# Designing a minibinder against a Chloroflexota nuclear transport factor 2 family protein

The target was a nuclear transport factor 2 family protein from Chloroflexota.

Target sequence: MNNSVEEATESYYRWLHAFNSRDIDGMLEEMHFPHIRISGQNEIQVWNSRDDQIVRHDGMTERLRSEDWIQTVTSDLRAVQEGPDKVHLAMTQHRRNREGRNYNIFDTLWIFTREHGKWGVRFRSSFQFGSSEVGSDGN

Starting binder sequence: MTYFEELMEFYESLTEEQKEEAREFLREHYAEEGADNIFEVLKKMSEKQMRLVFYSVKAQVKLVE

Computed backbone of the complex, before any changes:
């Protein structure tokens, strides 16, 4: 039976594919706004609108390139709480460089909601595991 | 039917090109270093873990269609 967890999982992987392709439009399709992130340093980050995500996108791309990043992959994906219109997906994200090394590995919780018939991520809360001294960011 | 069995049924329904994409996805996302057979790794996972593995593989295959 198709259910909320499967829908949220599909939304997550569409977002991840877009993120890895640096496809801002694909990422926006899977996000709700306002969007809130709690960083690894417990700072609250807010994107009030799609425009906030758009204006920050190139900066994140430059940062990823400076880290020699090629892709982010996910392991240990779990639905830790689920309902018909809200799913909490927990996972470990791995930023991988061109040599295939996971140089930055962190746990994160994403809260997906179904709003007006559309699934998207509303909240993220990320831990930070330091393989680099570049602080956590929202993308 | 277990989620591993669901995954294997889905996997066997794929074209050879899709099967290679699914195996690559599984190795990149779920394999430990040095694993020779990803499906042997998956067999050992709990039902809760395998539920999300199954959904993830289906999502990946839809993306490349």
């Amino acid at each position: 039976m198709n259910n909320s967890v499967e829908e949220a999982t599909e939304s997550y992987y569409r977002w991840l594919h877009a993120f890895n392709s640096r496809d801002i439009d694909g990422m926006l399709e899977e996000m709700h706004f306002p969007h809130i992130r709690i960083s690894g340093q417990n700072e609250i980050q807010v994107w009030n609108s799609r425009d906030d995500q758009i204006v920050r996108h190139d900066g994140m791309t430059e940062r990823l390139r400076s880290e020699d990043w090629i892709q982010t992959v996910t392991s240990d994906l779990r639905a830790v709480q689920e309902g018909p219109d809200k799913v909490h997906l927990a996972m470990t994200q791995h930023r991988r460089n061109r040599e295939g090394r996971n140089y930055n590995i962190f746990d994160t919780l994403w809260i997906f909601t179904r709003e007006h018939g559309k699934w998207g991520v509303r909240f993220r809360s990320s831990f930070q595991f330091g393989s680099s001294e570049v602080g956590s960011d929202g993308n | 039917m277990t989620y591993f069995e669901e995954l294997m049924e889905f996997y066997e329904s794929l074209t050879e090109e899709q099967k290679e994409e699914a195996r690559e996805f599984l190795r990149e996302h779920y394999a430990e270093e040095g694993a020779d057979n990803i499906f042997e790794v998956l067999k050992k996972m709990s039902e809760k873990q395998m539920r999300l593995v199954f959904y993830s593989v289906k999502a990946q295959v839809k993306l490349v269609e």

All structures and effects described here came from computational prediction and may not reflect real binding.

## Binder helix 4 and the target's N-terminal helix

The first step was Y55A, and computed binding went down sharply. In the starting design, Tyr55 on the binder's helix 4 hydrogen-bonded to the target's Asn3 and rested against Val5, Glu6 and Thr9. Alanine has neither the ring nor the hydroxyl, and the variant could not be placed reliably on the target. The tyrosine probably helped hold this particular arrangement together.

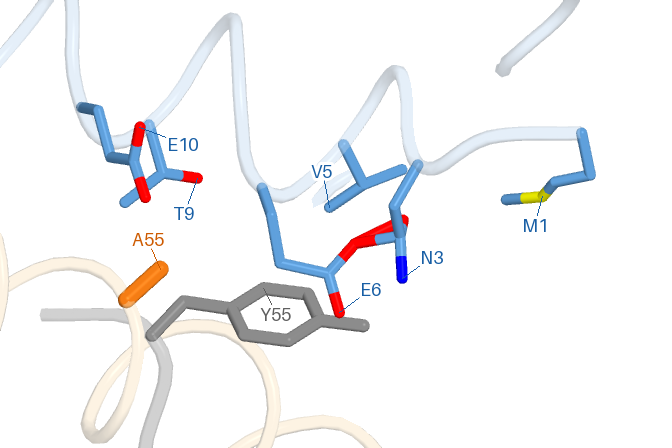
Y55A is shown near target Asn3, Val5, Glu6 and Thr9, with the old side chain in gray, the new one in orange and target residues in blue. Only one of the repeated predictions is pictured each time, with dashes for its possible hydrogen bonds; some don't hold up in repeat predictions, and the text doesn't count them.

R51N, again on the starting design, had a strongly negative predicted effect. The binder's Arg51 had lain against target Val5 and formed a salt bridge with Glu82, on one of the target's strands. Asparagine is neutral and much shorter, so it likely could do neither job well. No trustworthy complex emerged.

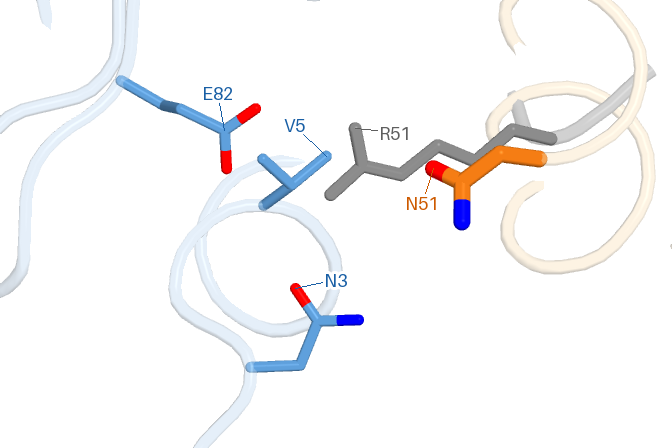
R51N is shown with target Asn3, Val5 and Glu82.

The next step combined Y55M with A59H and was predicted to impair binding severely. Methionine kept some hydrophobic bulk at binder position 55 but could not reproduce the tyrosine's hydrogen bond to target Asn3. Histidine put a ring where the binder's small Ala59 had fitted against target Glu10 and Tyr13, which may have caused crowding. The binder's placement became uncertain, and neither replacement could be blamed separately.

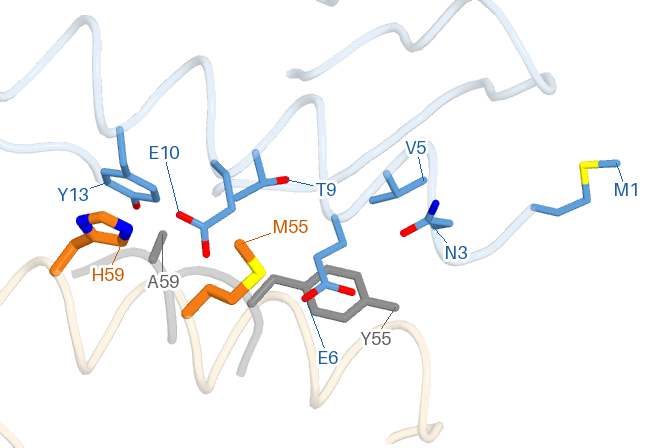
Y55M and A59H are shown with target residues including Asn3, Glu6, Glu10 and Tyr13.

With A59E and L63M together, computed binding also fell steeply. Glutamate at binder position 59 would have brought a negative charge close to the target's Glu10, a plausible source of repulsion. One turn along, the binder's Leu63 had nestled against target Tyr13, Arg14 and His17, and the more flexible methionine may have filled that site less well. There was no dependable model of the complex to check either idea against.

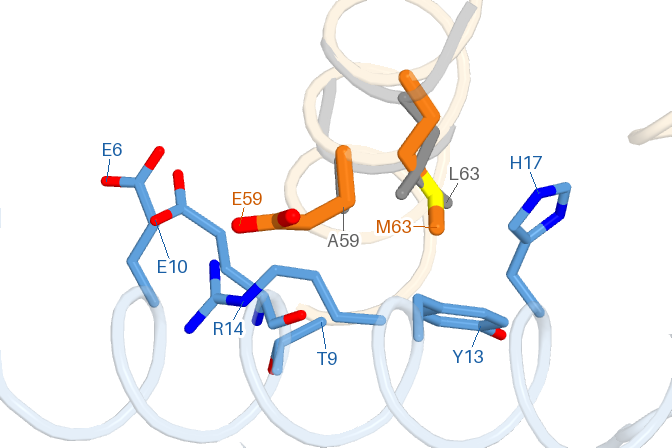
A59E and L63M are laid onto the earlier design's pose, near target Glu10, Tyr13, Arg14 and His17.

Pairing Y55A with L63A left computed binding about unchanged. The binder's Ala55 still touched target Glu6 and Thr9, while Ala63 lay against His17 and hydrogen-bonded to it through the backbone. Binder Lys58 gained a salt bridge with target Glu10. Meanwhile, Arg51 lost its bridge to target Glu82, and Ser56 and Ala59 lost their hydrogen bond and packing, respectively, with target Tyr13.

Since Y55A alone had been so damaging, trimming both ends of this surface may have let the helix settle differently. The effects of the replacements evidently did not simply add up. The starting sequence remained the best design so far.

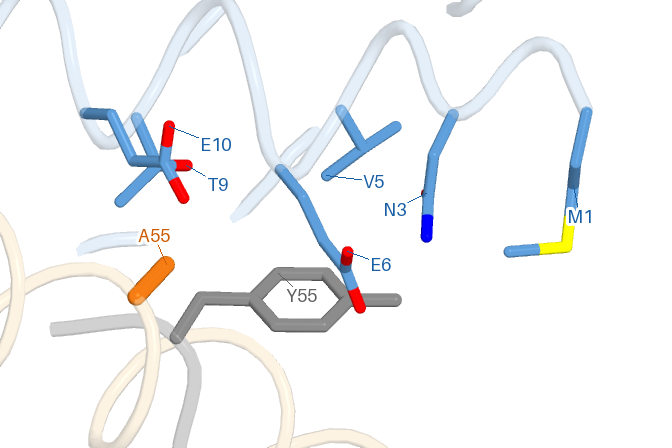
Y55A is shown with target Asn3, Val5, Glu6, Thr9 and Glu10.

## The target's strands and loop, and the patch around Tyr13

Q49I with L52A was predicted to impair binding greatly. The binder's Gln49 had only grazed target Asp76, but Leu52 had sat among target Val5, Leu77 and Arg78, where the N-terminal helix meets the neighboring loop and strand. Alanine may have left that space underfilled, while isoleucine removed a polar group beside the loop. The variant found no convincing position on the target, and the two effects could not be separated.

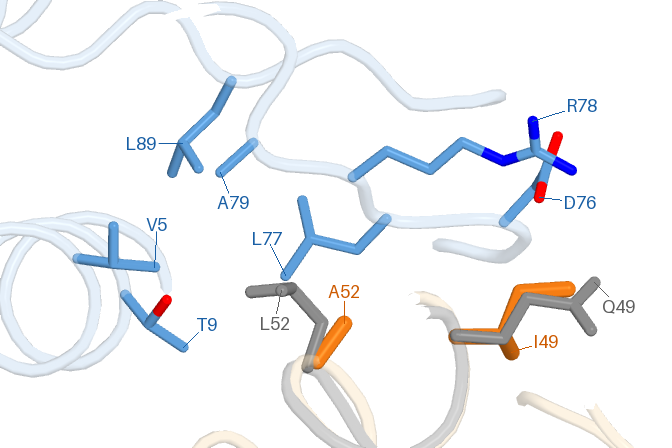
Q49I and L52A are laid onto the earlier design's pose, near target Val5, Asp76, Leu77 and Arg78.

Then came H29Q with A31P, and computed binding went up. His29, on the binder's helix 2, had leaned on target Val73 and Thr74, whereas the new glutamine only brushed Tyr13, Thr74 and Ser75. Binder position 31, in a loop, had no lasting contact with the target as either alanine or proline. These contacts did not explain the gain. Proline might have stiffened the loop, or glutamine might have suited the polar surroundings. Both were carried forward in the new best design so far.

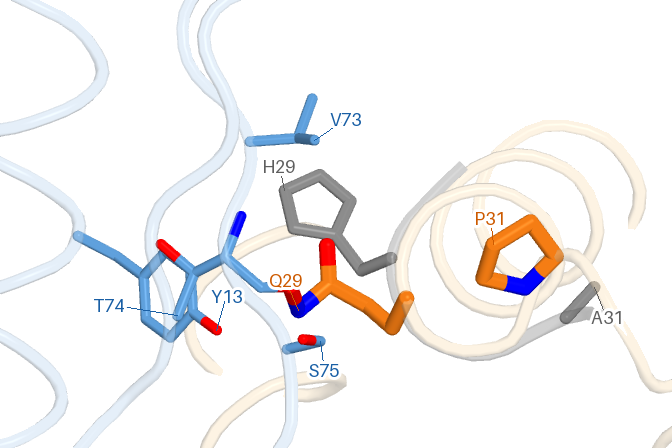
H29Q and A31P are shown with target Tyr13, Val73, Thr74 and Ser75.

On that design, Q60S plus L63A had a large negative predicted effect. The binder's Gln60 had made no persistent contact with the target, while Leu63 had covered target Tyr13, Arg14 and His17. Losing that nonpolar cover was a plausible reason why the complex could no longer be modelled with confidence, although serine, which favors helices less than glutamine, may have contributed.

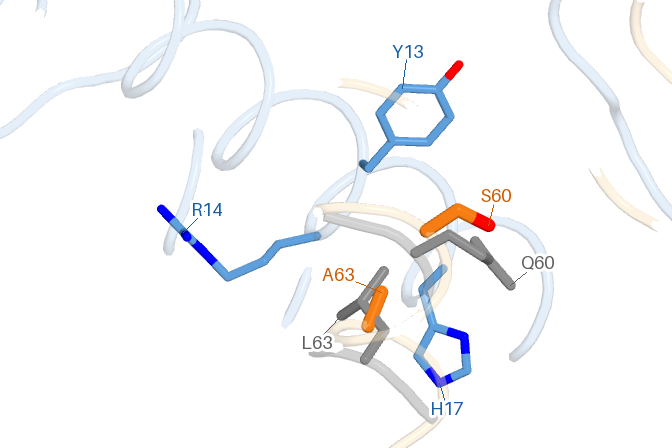
L63A and Q60S are shown with target Tyr13, Arg14 and His17.

E28Y and L63Y together sent computed binding far down. The binder's Glu28, which had formed a salt bridge with target Arg96 in the starting design, was by now only lightly touching Gln71, Val73 and Arg96. Tyrosine removed its negative charge, and the other tyrosine may have been too bulky for the leucine's place against target Tyr13, Arg14 and His17. The prediction gave no reliable arrangement of the two proteins.

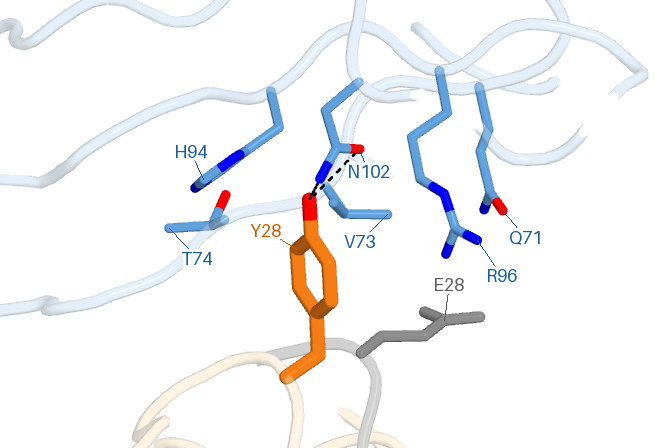
E28Y is shown with target residues including Gln71, Val73 and Arg96.

## Along the contact face of binder helix 4

The single replacement R51D was predicted to impair binding heavily. It put a short, negative side chain where the binder's arginine had rested on target Val5 and paired with Glu82, and the binder lost any well-defined placement. Repulsion from Glu82 was plausible, but neutral asparagine had also done badly here, so losing the arginine's reach and positive charge may have been enough.

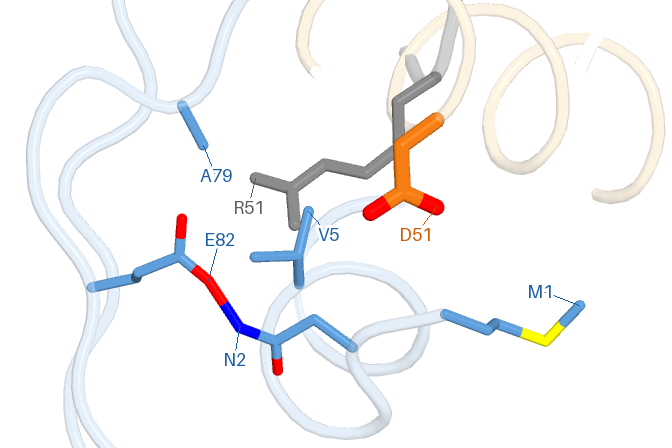
R51D is shown with target residues including Asn2, Val5 and Glu82.

For L52V combined with Y55A, the predicted effect was positive. The binder's Val52 kept the leucine's contacts with target Leu77 and Arg78 but let go of Val5. Ala55 stayed against target Glu6 and Thr9, giving up Asn3 and Val5. New hydrogen bonds appeared along the target's backbone, from binder Lys48 to Ala79, from Gln49 to Leu77, and from the backbone of Gln29 to Asp76. In exchange, binder Lys58 and Lys62 lost their salt bridges to target Glu6 and Glu10, and Ala59 came away from Glu10.

The smaller side chains may have let the binder settle toward the target's loop and strand. Because Y55A alone had hurt the starting design and L52V was never tried alone, the credit belonged to the pair in this background. Both were kept in the best design so far.

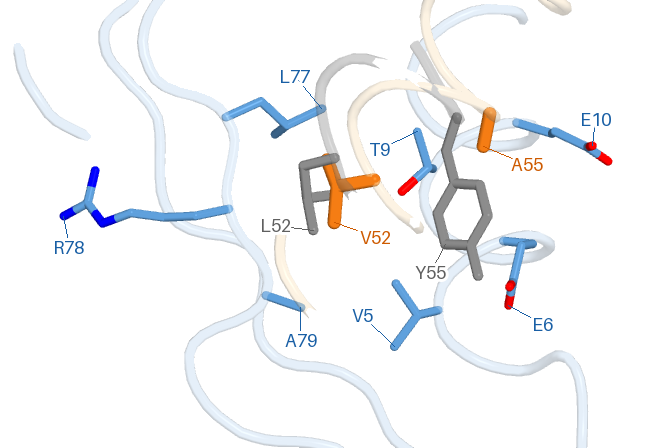
L52V and Y55A are shown with target Val5, Glu6, Thr9, Leu77 and Arg78.

Q60S with L63A was then tried on this updated design, and computed binding dropped a long way. The binder's Ser60, like the glutamine before it, made no regular contact with the target. Ala63 scarcely reached target His17, where leucine had spanned Tyr13, Arg14 and His17. That pointed toward lost packing, though the serine's share was unknown. L63A had been tolerated alongside Y55A in the starting design, so any need for leucine seemed to depend on the surrounding sequence.

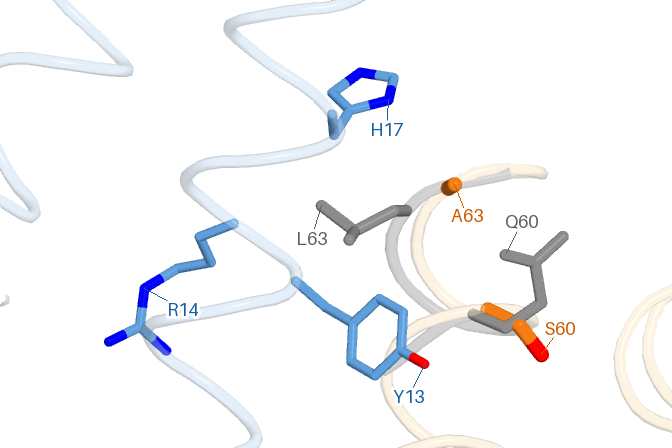
The replacements L63A and Q60S appear beside target Tyr13, Arg14 and His17.

## Binder helix 2 and the middle of helix 4

The predicted effect of E28Q with L42V was strongly negative. In the best design so far, the binder's Glu28 again formed a salt bridge with target Arg96. Glutamine, similar in size but neutral, lay against Val73 instead. Binder position 42, on helix 3, had no sustained target contact before or after, yet Leu63 lost touch with target Arg14. The missing charge pair was a likely contributor, but valine could also have disturbed the binder's own packing.

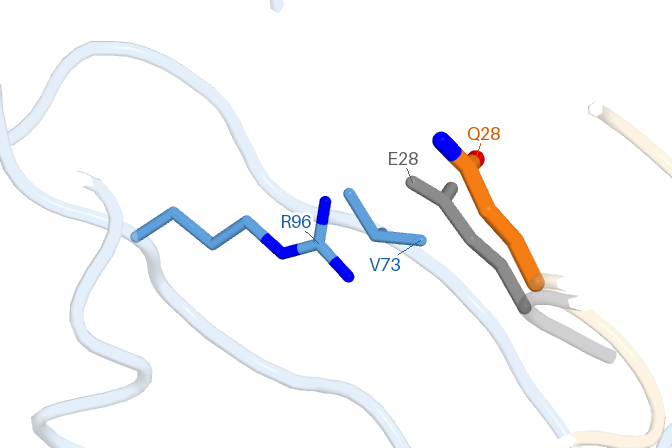
E28Q is shown with target Val73 and Arg96.

R51K with A55S made computed binding go down. By this stage the binder's Arg51 hydrogen-bonded to the backbone of target Asn2, lay along Val5 and Glu6, and formed salt bridges with Glu6 and Glu82. Lysine retained only the contact with Val5, while Ser55 touched target Glu6 and Thr9 just as alanine had. This suggested that positive charge alone could not stand in for arginine's broad guanidinium group, though a cost from serine was not excluded.

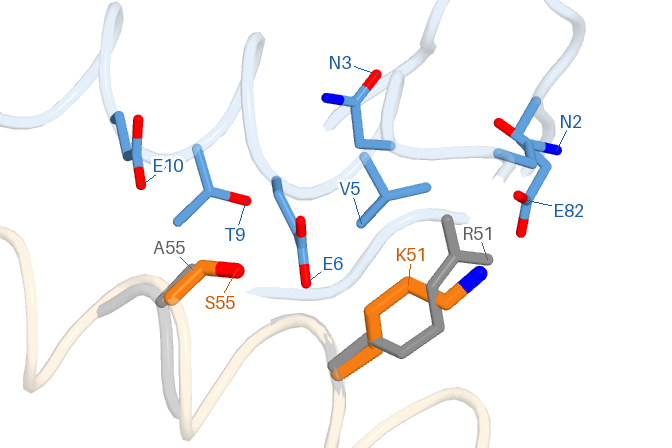
R51K and A55S are shown with target Asn2, Val5, Glu6, Thr9 and Glu82.

A59G, on its own, was predicted to impair binding severely. The methyl group of the binder's Ala59 had rested on target Tyr13, and with glycine there was no credible docked arrangement. Glycine both removes that contact and tends to loosen a helix, and either could have mattered. Together with the histidine and glutamate variants, this was consistent with a snug site suited to alanine.

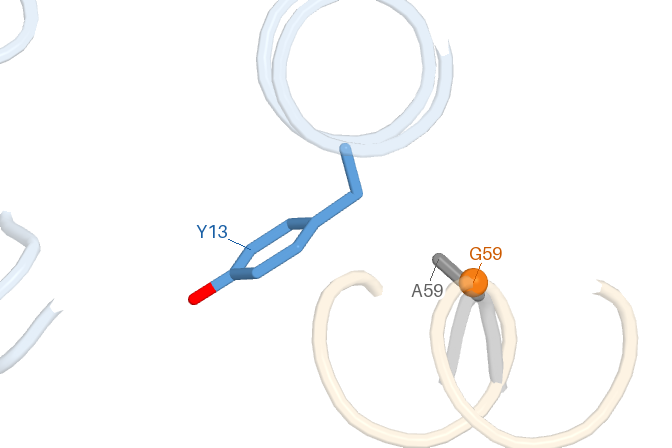
A59G is shown with target Tyr13.

With A22V, computed binding went up. Position 22, on the binder's helix 2, had no stable contact with the target as alanine or valine, so direct contacts did not account for the result. The larger side chain may have improved packing within the binder. The replacement was kept.

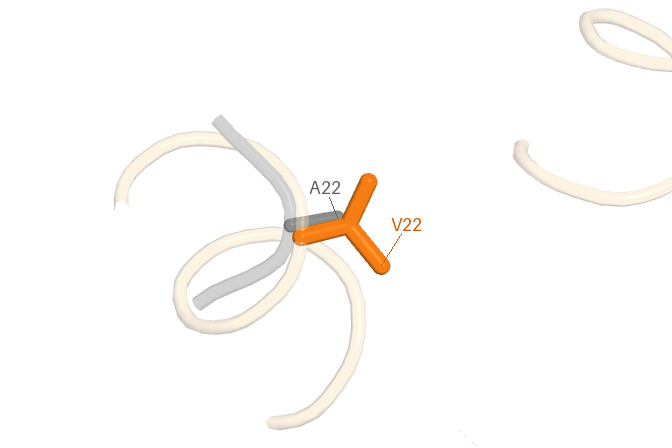
A22V is shown with no target residue close enough to be drawn.

## The whole interface

The best design overall carried A22V, H29Q, A31P, L52V and Y55A. It was predicted to bind far better than the starting design, and its interface was modelled with confidence.

Final binder sequence: MTYFEELMEFYESLTEEQKEEVREFLREQYPEEGADNIFEVLKKMSEKQMRVVFASVKAQVKLVE

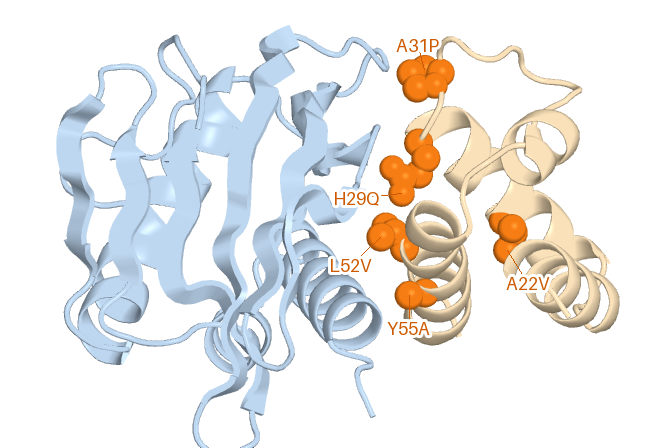
The final complex is shown with the target in pale blue, the binder in pale orange and the side chains that differ from the start as orange spheres.

The predictions favored arginine at binder position 51, reaching the target's Asn2, Val5, Glu6 and Glu82, and glutamate at 28, opposite target Arg96. Target Tyr13 gathered the binder's Phe25, Ser56, Ala59 and Leu63, with a small nonpolar side chain preferred at 59 and leucine at 63 extending to Arg14 and His17. In the favored design, glutamines at binder positions 29 and 49 hydrogen-bonded to the target backbone at Asp76 and Leu77, and Gln29 also bonded to Tyr13. Compact Val52 and Ala55, against target Leu77 and against Glu6 and Thr9 respectively, were favored as a pair.

The predictions argued against short neutral or acidic residues at binder position 51, glycine at 59, and removing Tyr55 from the starting design without other changes. Less directly, because they came with other replacements, they also argued against lysine at 51, larger residues at 59, alanine at 52, loss of the charge at 28 and, in most backgrounds, replacing Leu63.